User: The target is nucleoid protein MC1: MVREDGKRNFALRDSDGSESSVFSGSTPRQAALKAARRIDDVGESEAAATRYEIQLREKGTDKLHIYEAWAWQSDSPDDKPDWMPGEITEANVAKQGIEHLDEP
The starting nanobody, numbered sequentially along its chain, is: EVQLVESGGGLVQPGGSLRLSCAASGFSDDSYDIIGWVRRAPGKGEELVAYIQDDSGRTWYADSVKGRFTISADISKNTAYLQMNSLRVEDTAVYYCARLIRSSLGKKYSDYWGQGTLVTVSS

This is the structural model for those sequences.
Amino acid sequence: MVREDGKRNFALRDSDGSESSVFSGSTPRQAALKAARRIDDVGESEAAATRYEIQLREKGTDKLHIYEAWAWQSDSPDDKPDWMPGEITEANVAKQGIEHLDEP
Amino acid sequence: EVQLVESGGGLVQPGGSLRLSCAASGFSDDSYDIIGWVRRAPGKGEELVAYIQDDSGRTWYADSVKGRFTISADISKNTAYLQMNSLRVEDTAVYYCARLIRSSLGKKYSDYWGQGTLVTVSS
């Protein structure tokens, strides 16, 4: 379902088929990044971060967007503004594919 | 065009509560971002008080405010809040809302600031 602002809604789908959080984005990747920032298992670096599979169902469709997602604490604040001391959680995703839930 | 407007400051007695609001406008994308509160007390530099990462709800608090302040965000209203409880005289400061947005190229953050709201804690 496309919103008035051109953004789409994506439901986070668990392995049992249940859906919970809804993320908005102009693209599935933007929604996936929002979901990735919720990962509790935050690595000490991007390289050390555990990758998880997330599944986002595009609301109003049968499309299931599959991503690897991972989150880490920034090792260095070198590109952070000076007012922002301490660590910040970053996230990344890699597209794995698309499935159609009601189709062979 | 990006604007941040703080509100909710005022005069309050020690032990009292205030809720600060930071209304944002002019944001174009669903980029990764962080919303923070920074305070400047008389005779002191800037102190980061708290921040919240957009949508994730992941928060951080300075030790000086832990257990007393709560940061939250209402994405539908494009507004962040700082609930300040059990206020102390040392919390007196101008409180600034700041928003950190990761650029579309993914390599740099851009920060935006409000003009500040005064909180005075005094008997």

Expert: Every structure and effect on binding described here comes from computation rather than measurement.

User: Sort Q53E into one of three bins: stronger binder, weaker binder, or no change.

Expert: Weaker binder, by prediction. The substitution adds a negative charge to CDR2, but neither version can be placed reliably on the target, so no contacts explain the drop. The starting design remains the running best.

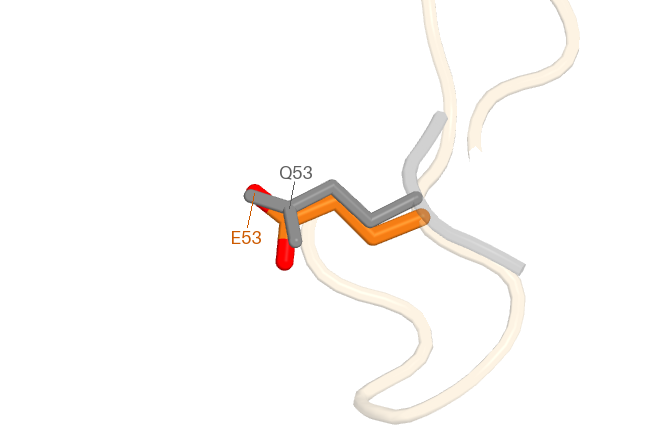
Q53E, with the old binder laid onto the new pose, shows the old side chain in gray and the new in orange; target residues, blue in close-ups, are too distant to appear. Only one of the repeated predictions is pictured each time, with dashes for its possible hydrogen bonds; some don't hold up in repeat predictions, and the text doesn't count them.

User: Does L100A reduce the binder's affinity for the target?

Expert: No, predicted affinity increases. The binder now adopts a well-defined pose, with Ala100 in CDR3 resting against the target's Trp83 and Met84. A methyl group may fit this hydrophobic patch where leucine is too bulky. L100A carries forward.

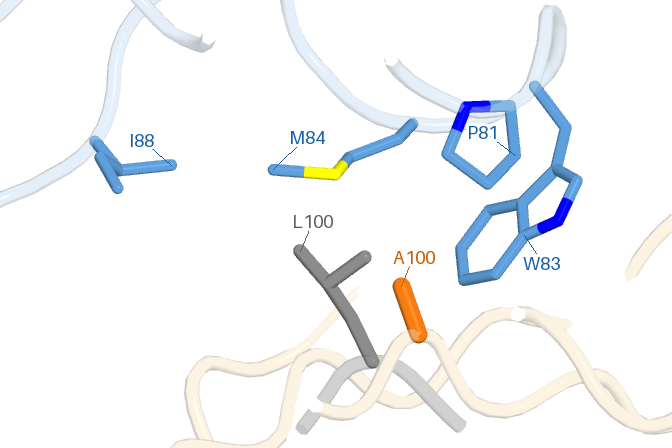
L100A is shown with target Pro81, Trp83, Met84 and Ile88.

User: What verdict would you give D55L with R58L?

Expert: Neutral; modelled binding is about flat, and neither is kept. In CDR2, Leu55 trades aspartate's salt bridge to target Arg37 and backbone hydrogen bond to Arg38 for packing against Lys34 and Arg37. Leu58 loses arginine's hydrogen bonds to the target backbone at Arg37 and Ile39. New packing, including binder Gln53 against target Ile88, may offset the polar losses.

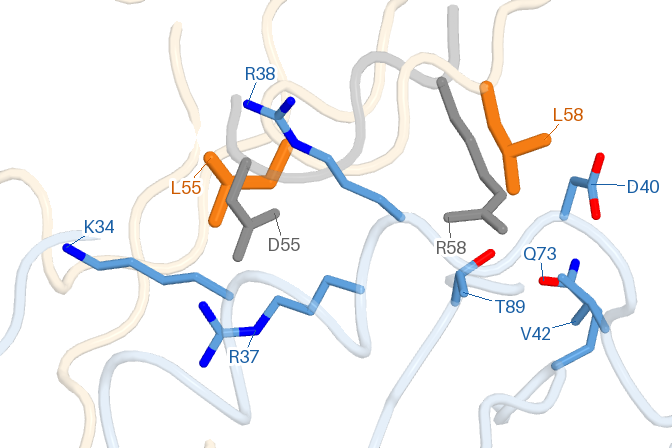
D55L and R58L are shown with target Lys34, Arg37, Arg38 and Thr89.

User: Explain what D29G does to binding.

Expert: It leaves predicted binding essentially unchanged, so Asp29 stays. This CDR1 aspartate forms a salt bridge with target Lys7 and hydrogen bonds with Ser24 and Lys34, whereas glycine only grazes Lys7. The aspartate also lies near target Asp5, so relief from repulsion may balance the lost bonds.

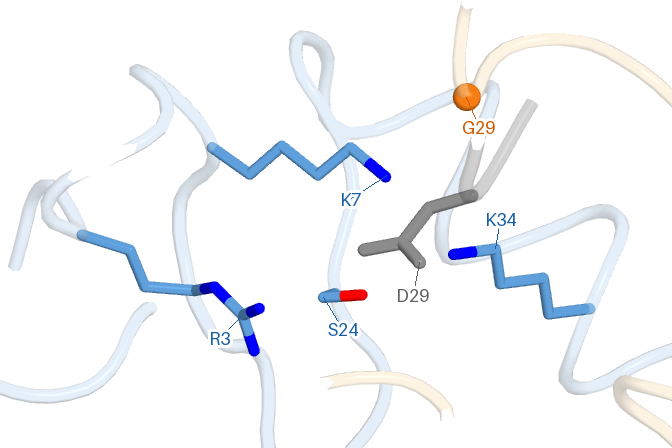
D29G is shown with target Lys7, Ser24 and Lys34.

User: Is it correct to say that R58K outperforms the running best?

Expert: No, computed binding is on par, and Arg58 stays. Lysine preserves the hydrogen bonds to the target backbone at Arg37 and Ile39 but gives up packing against Thr89, suggesting that this packing adds little.

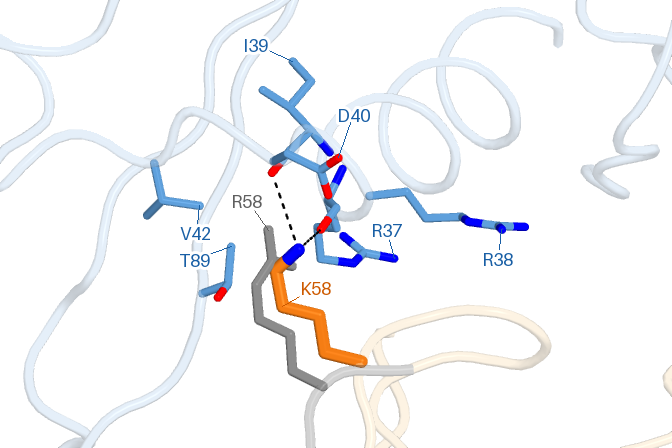
R58K is shown with target Arg37, Ile39 and Thr89.

User: Is binding diminished in the design with D29Y and Q53H?

Expert: Yes, predicted binding is diminished, and both are dropped. In the running best, Asp29 pairs with target Lys7, while Gln53 hydrogen-bonds to the backbone of target Thr89. Rings may fit these polar sites poorly, but the design has no dependable pose, and neither substitution can be singled out.

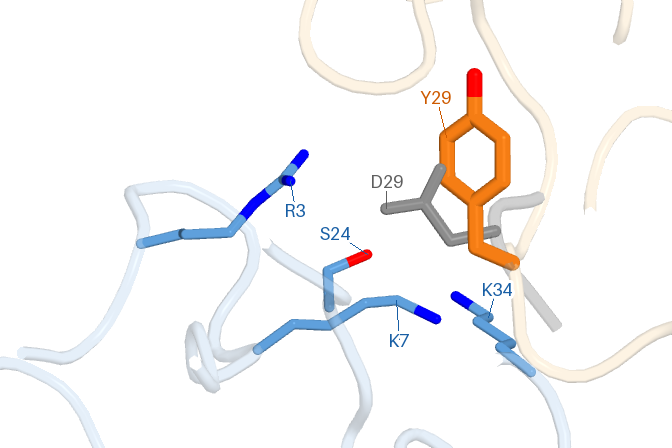
D29Y is shown with target Lys7, Ser24 and Lys34.

User: Where does Q53L with K107Y belong: stronger binder, weaker binder, or no change?

Expert: Weaker binder, as modelled, so neither is kept. Leucine cannot make Gln53's side-chain hydrogen bond to target Thr89, while Lys107 in CDR3 only brushes target Pro77 to begin with. Losing that bond could matter, but with the new pose uncertain, the tyrosine could also be responsible.

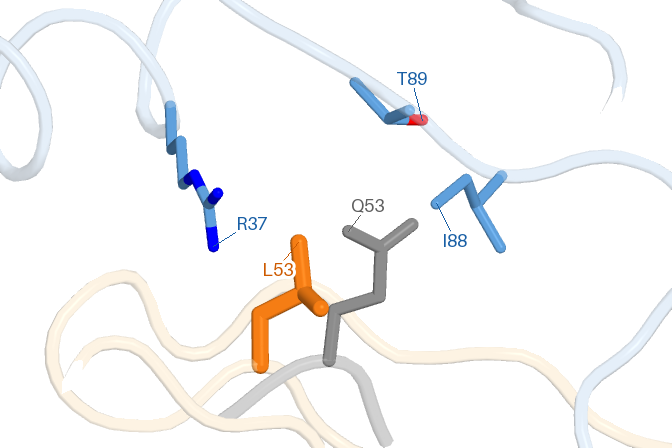
Q53L is shown with target Arg37, Ile88 and Thr89.

User: Does D30A with R102S reduce affinity?

Expert: No, computed affinity seems steady, and the running best stands. Asp30 in CDR1 loses a glancing contact with target Gln30, and Arg102 in CDR3 loses its salt bridge to target Glu90. Neither replacement makes a lasting contact. Binder Leu105 now lies against Glu90, which may compensate.

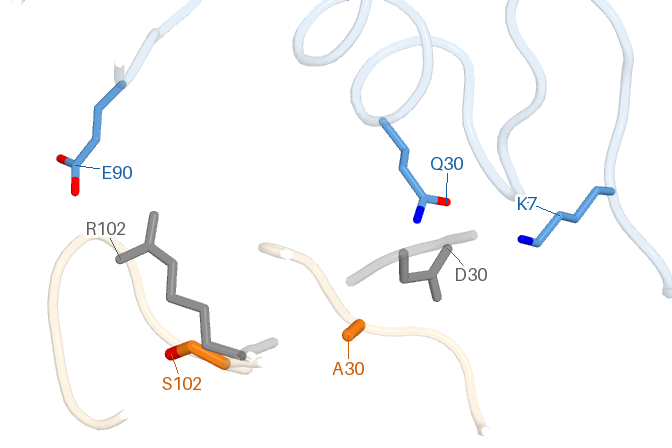
D30A and R102S are shown with target Lys7, Gln30 and Glu90.

User: What is your verdict on D55E with S104E?

Expert: Favourable; predicted binding goes up. The longer Glu55 shifts its salt bridge from target Arg37 to Lys34. In CDR3, where Ser104 has no stable contact, Glu104 forms a salt bridge with target Arg29, hydrogen-bonds to Gln30 and rests against Leu33. Long acidic side chains plausibly suit this basic surface, though their contributions cannot be separated. Both carry forward.

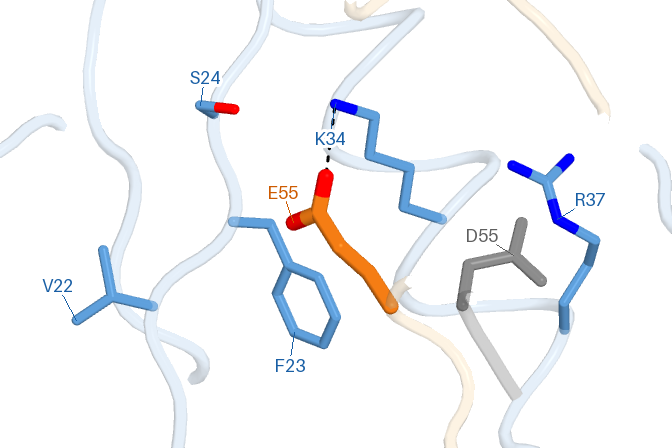
D55E is shown with target Ser24, Lys34 and Arg37.

User: Explain what K108Y with D111L does to binding.

Expert: It severely impairs predicted binding, leaving no reliable pose, and both are dropped. Of these CDR3 residues, Lys108 only skims target Asp79, whereas Asp111 sits against target Pro81 and Trp83 and hydrogen-bonds to the tryptophan. Leucine's side chain cannot accept that bond, a plausible cause, although K108Y may contribute.

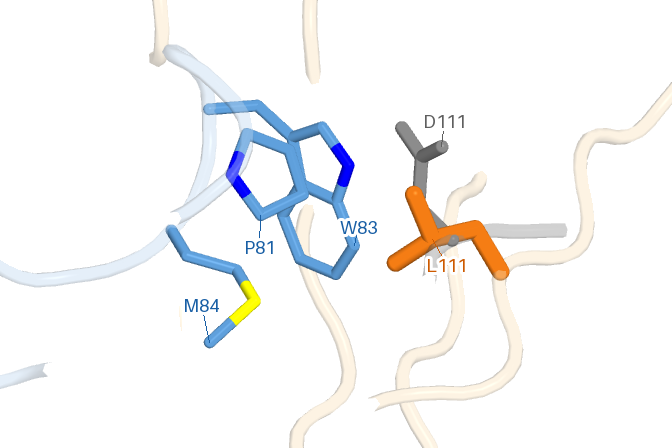
D111L is shown with target Pro81, Trp83 and Met84.

User: Is it correct that Y32D with A100T outperforms the running best?

Expert: No, it is predicted to underperform, so neither is kept. Asp32 in CDR1 retains tyrosine's packing against target Arg37 and adds a salt bridge. Thr100 still touches target Trp83 but loses Met84, and binder Glu55 loses its bridge to target Lys34. Polar, branched threonine may suit the hydrophobic patch poorly, or the tyrosine ring may be missed.

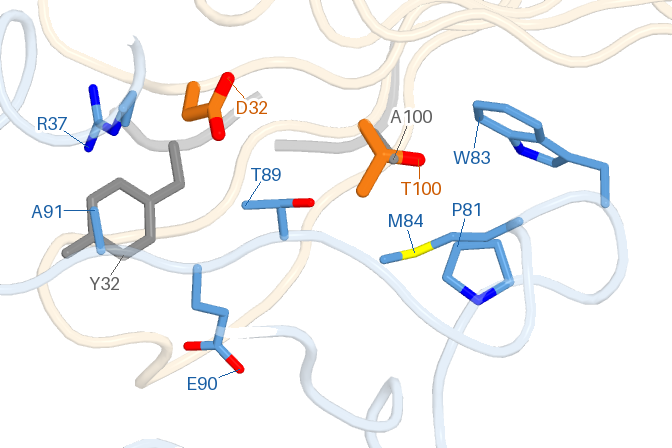
Y32D and A100T are shown with target Arg37, Trp83 and Met84.

User: Is binding diminished with R58Y and Y109E?

Expert: Yes, sharply diminished in the prediction, with no trustworthy pose, and both are dropped. In the running best, Arg58 hydrogen-bonds to target Arg37, Ile39 and Thr89, while Tyr109 in CDR3 nestles among target Pro77, Pro81, Met84 and Ile88. A charge in that nonpolar cluster is probably costly, though R58Y may also hurt.

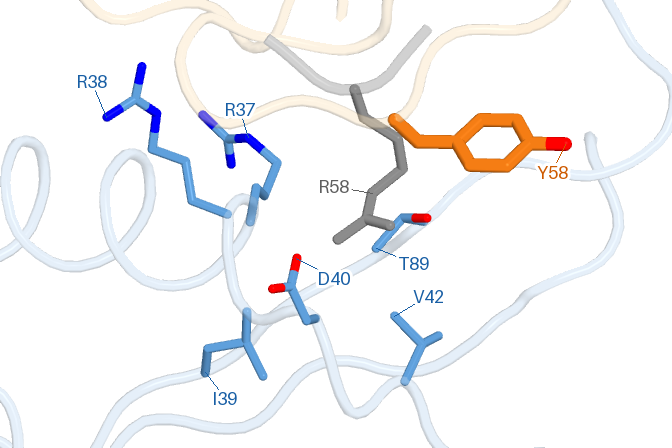
R58Y, laid onto the earlier design's pose, is shown with target Arg37, Ile39 and Thr89.

User: Sort D29L with S56D: stronger binder, weaker binder, or no change.

Expert: A much weaker binder, by prediction, so neither is kept. Leucine cannot form Asp29's salt bridge to target Lys7, and aspartate replaces CDR2's Ser56, which contacts target Arg37 and Arg38. Since glycine is tolerated at 29, the lost bridge alone seems insufficient. Leucine's shape or crowding at 56 may matter, but there is no settled pose to check.

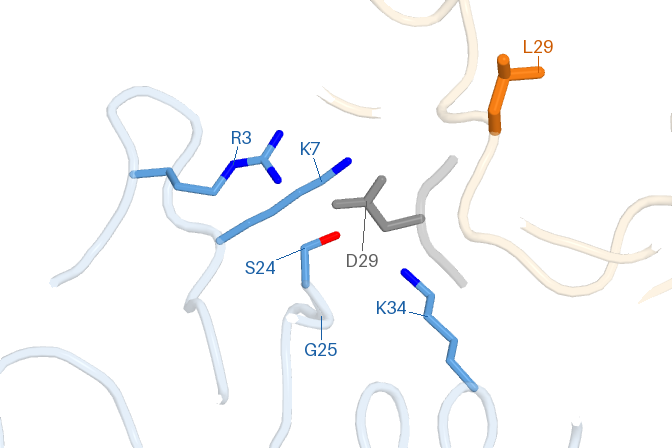
D29L, laid onto the earlier design's pose, is shown with target Lys7, Ser24 and Lys34.

User: Does Y109F reduce affinity?

Expert: No, modelled affinity increases. Phe109 keeps the ring against target Pro77, Met84 and Ile88, though the Pro81 contact lapses. This nonpolar site may prefer a ring without a hydroxyl. Contacts also shift elsewhere: binder Tyr32 gains a hydrogen bond to the backbone of target Thr89, and binder Asp29 loses its bridge to target Lys7. Y109F carries forward.

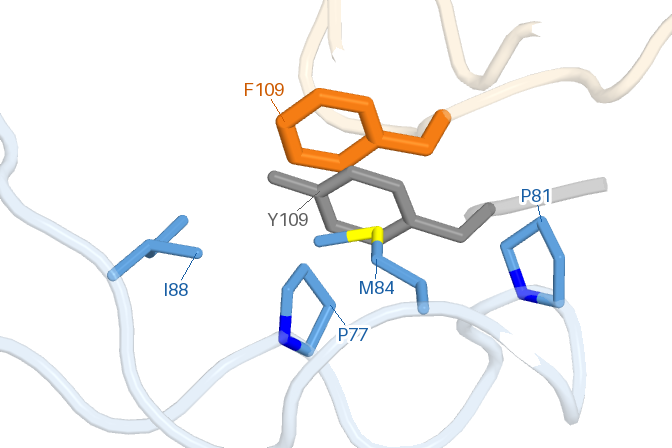
Y109F is shown with target Pro77, Pro81, Met84 and Ile88.

User: What verdict would you give S31G with D33S?

Expert: Favourable; computed binding goes up. In CDR1, Gly31 keeps serine's backbone hydrogen bond to target Arg37 and adds one to Gln30, while binder Asp29 gains a salt bridge to target Lys34. Position 33 makes no consistent contact either way. Glycine's flexibility may help the loop settle, but Ser33 could act indirectly. Both carry forward.

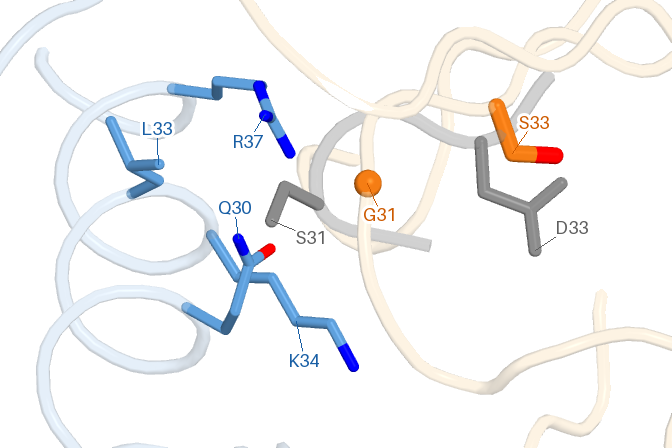
S31G and D33S are shown with target Gln30, Lys34 and Arg37.

User: Explain what S28N with Q53E does to binding.

Expert: It enhances predicted binding, and both are kept. In CDR1, Asn28 hydrogen-bonds to target Lys7, where serine has no stable contact. Glu53 turns glutamine's faint contact with target Thr89 into packing and hydrogen bonds to its backbone and side chain. Binder Asp30 and Glu55 gain salt bridges to target Lys7 and Arg38, respectively. Q53E alone is unfavourable in the starting design, so either its effect depends on the surrounding interface or Asn28 supplies the gain.

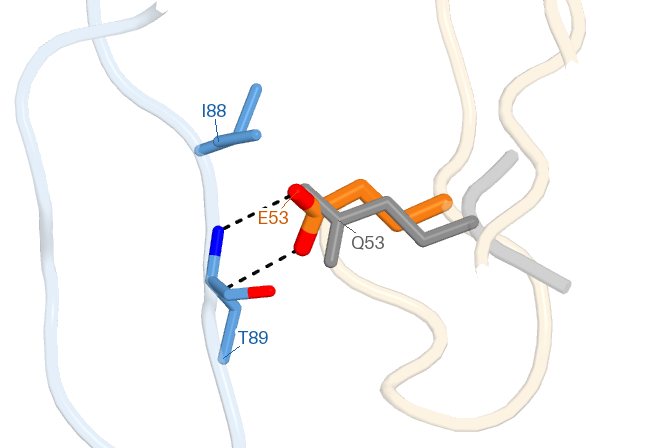
Q53E is shown with target Ile88 and Thr89.

User: Which design is best overall?

Expert: The one combining S28N, S31G, D33S, Q53E, D55E, L100A, S104E and Y109F. It has a confidently modelled interface and is predicted to bind far better than the start.
Its sequence is: EVQLVESGGGLVQPGGSLRLSCAASGFNDDGYSIIGWVRRAPGKGEELVAYIEDESGRTWYADSVKGRFTISADISKNTAYLQMNSLRVEDTAVYYCARAIRSELGKKFSDYWGQGTLVTVSS

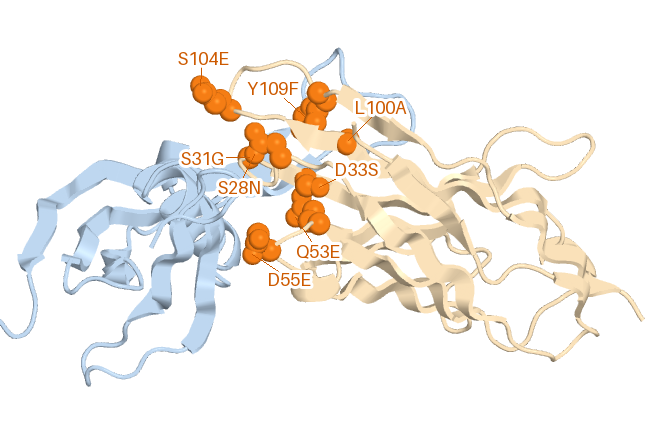
The final complex shows the target in pale blue, the binder in pale orange and the substituted side chains as orange spheres.

User: What does this target want from a binder?

Expert: The predictions favour a close nonpolar fit around target Pro77, Pro81, Trp83, Met84 and Ile88. The binder supplies small Ala100 and aromatic Phe109, with Asp111 hydrogen-bonding to Trp83 and the binder's Ile34, Leu48, Ala98 and Trp113 surrounding that tryptophan.

They also favour acidic and polar partners for target Lys7, Lys34 and Arg38, here binder Asn28, Asp29, Asp30 and Glu55, with flexible Gly31 nearby and a hydrogen-bonding side chain at 53 facing target Thr89. Binder positions 58 and 102 tolerate some change.

They disfavour leucine at binder position 100. Paired substitutions suggest, less firmly, avoiding threonine there, a negative charge at 109, and bulky hydrophobic residues at 29, 53 or 111. An added salt bridge does not guarantee better predicted binding, so judge it alongside the packing it may disturb.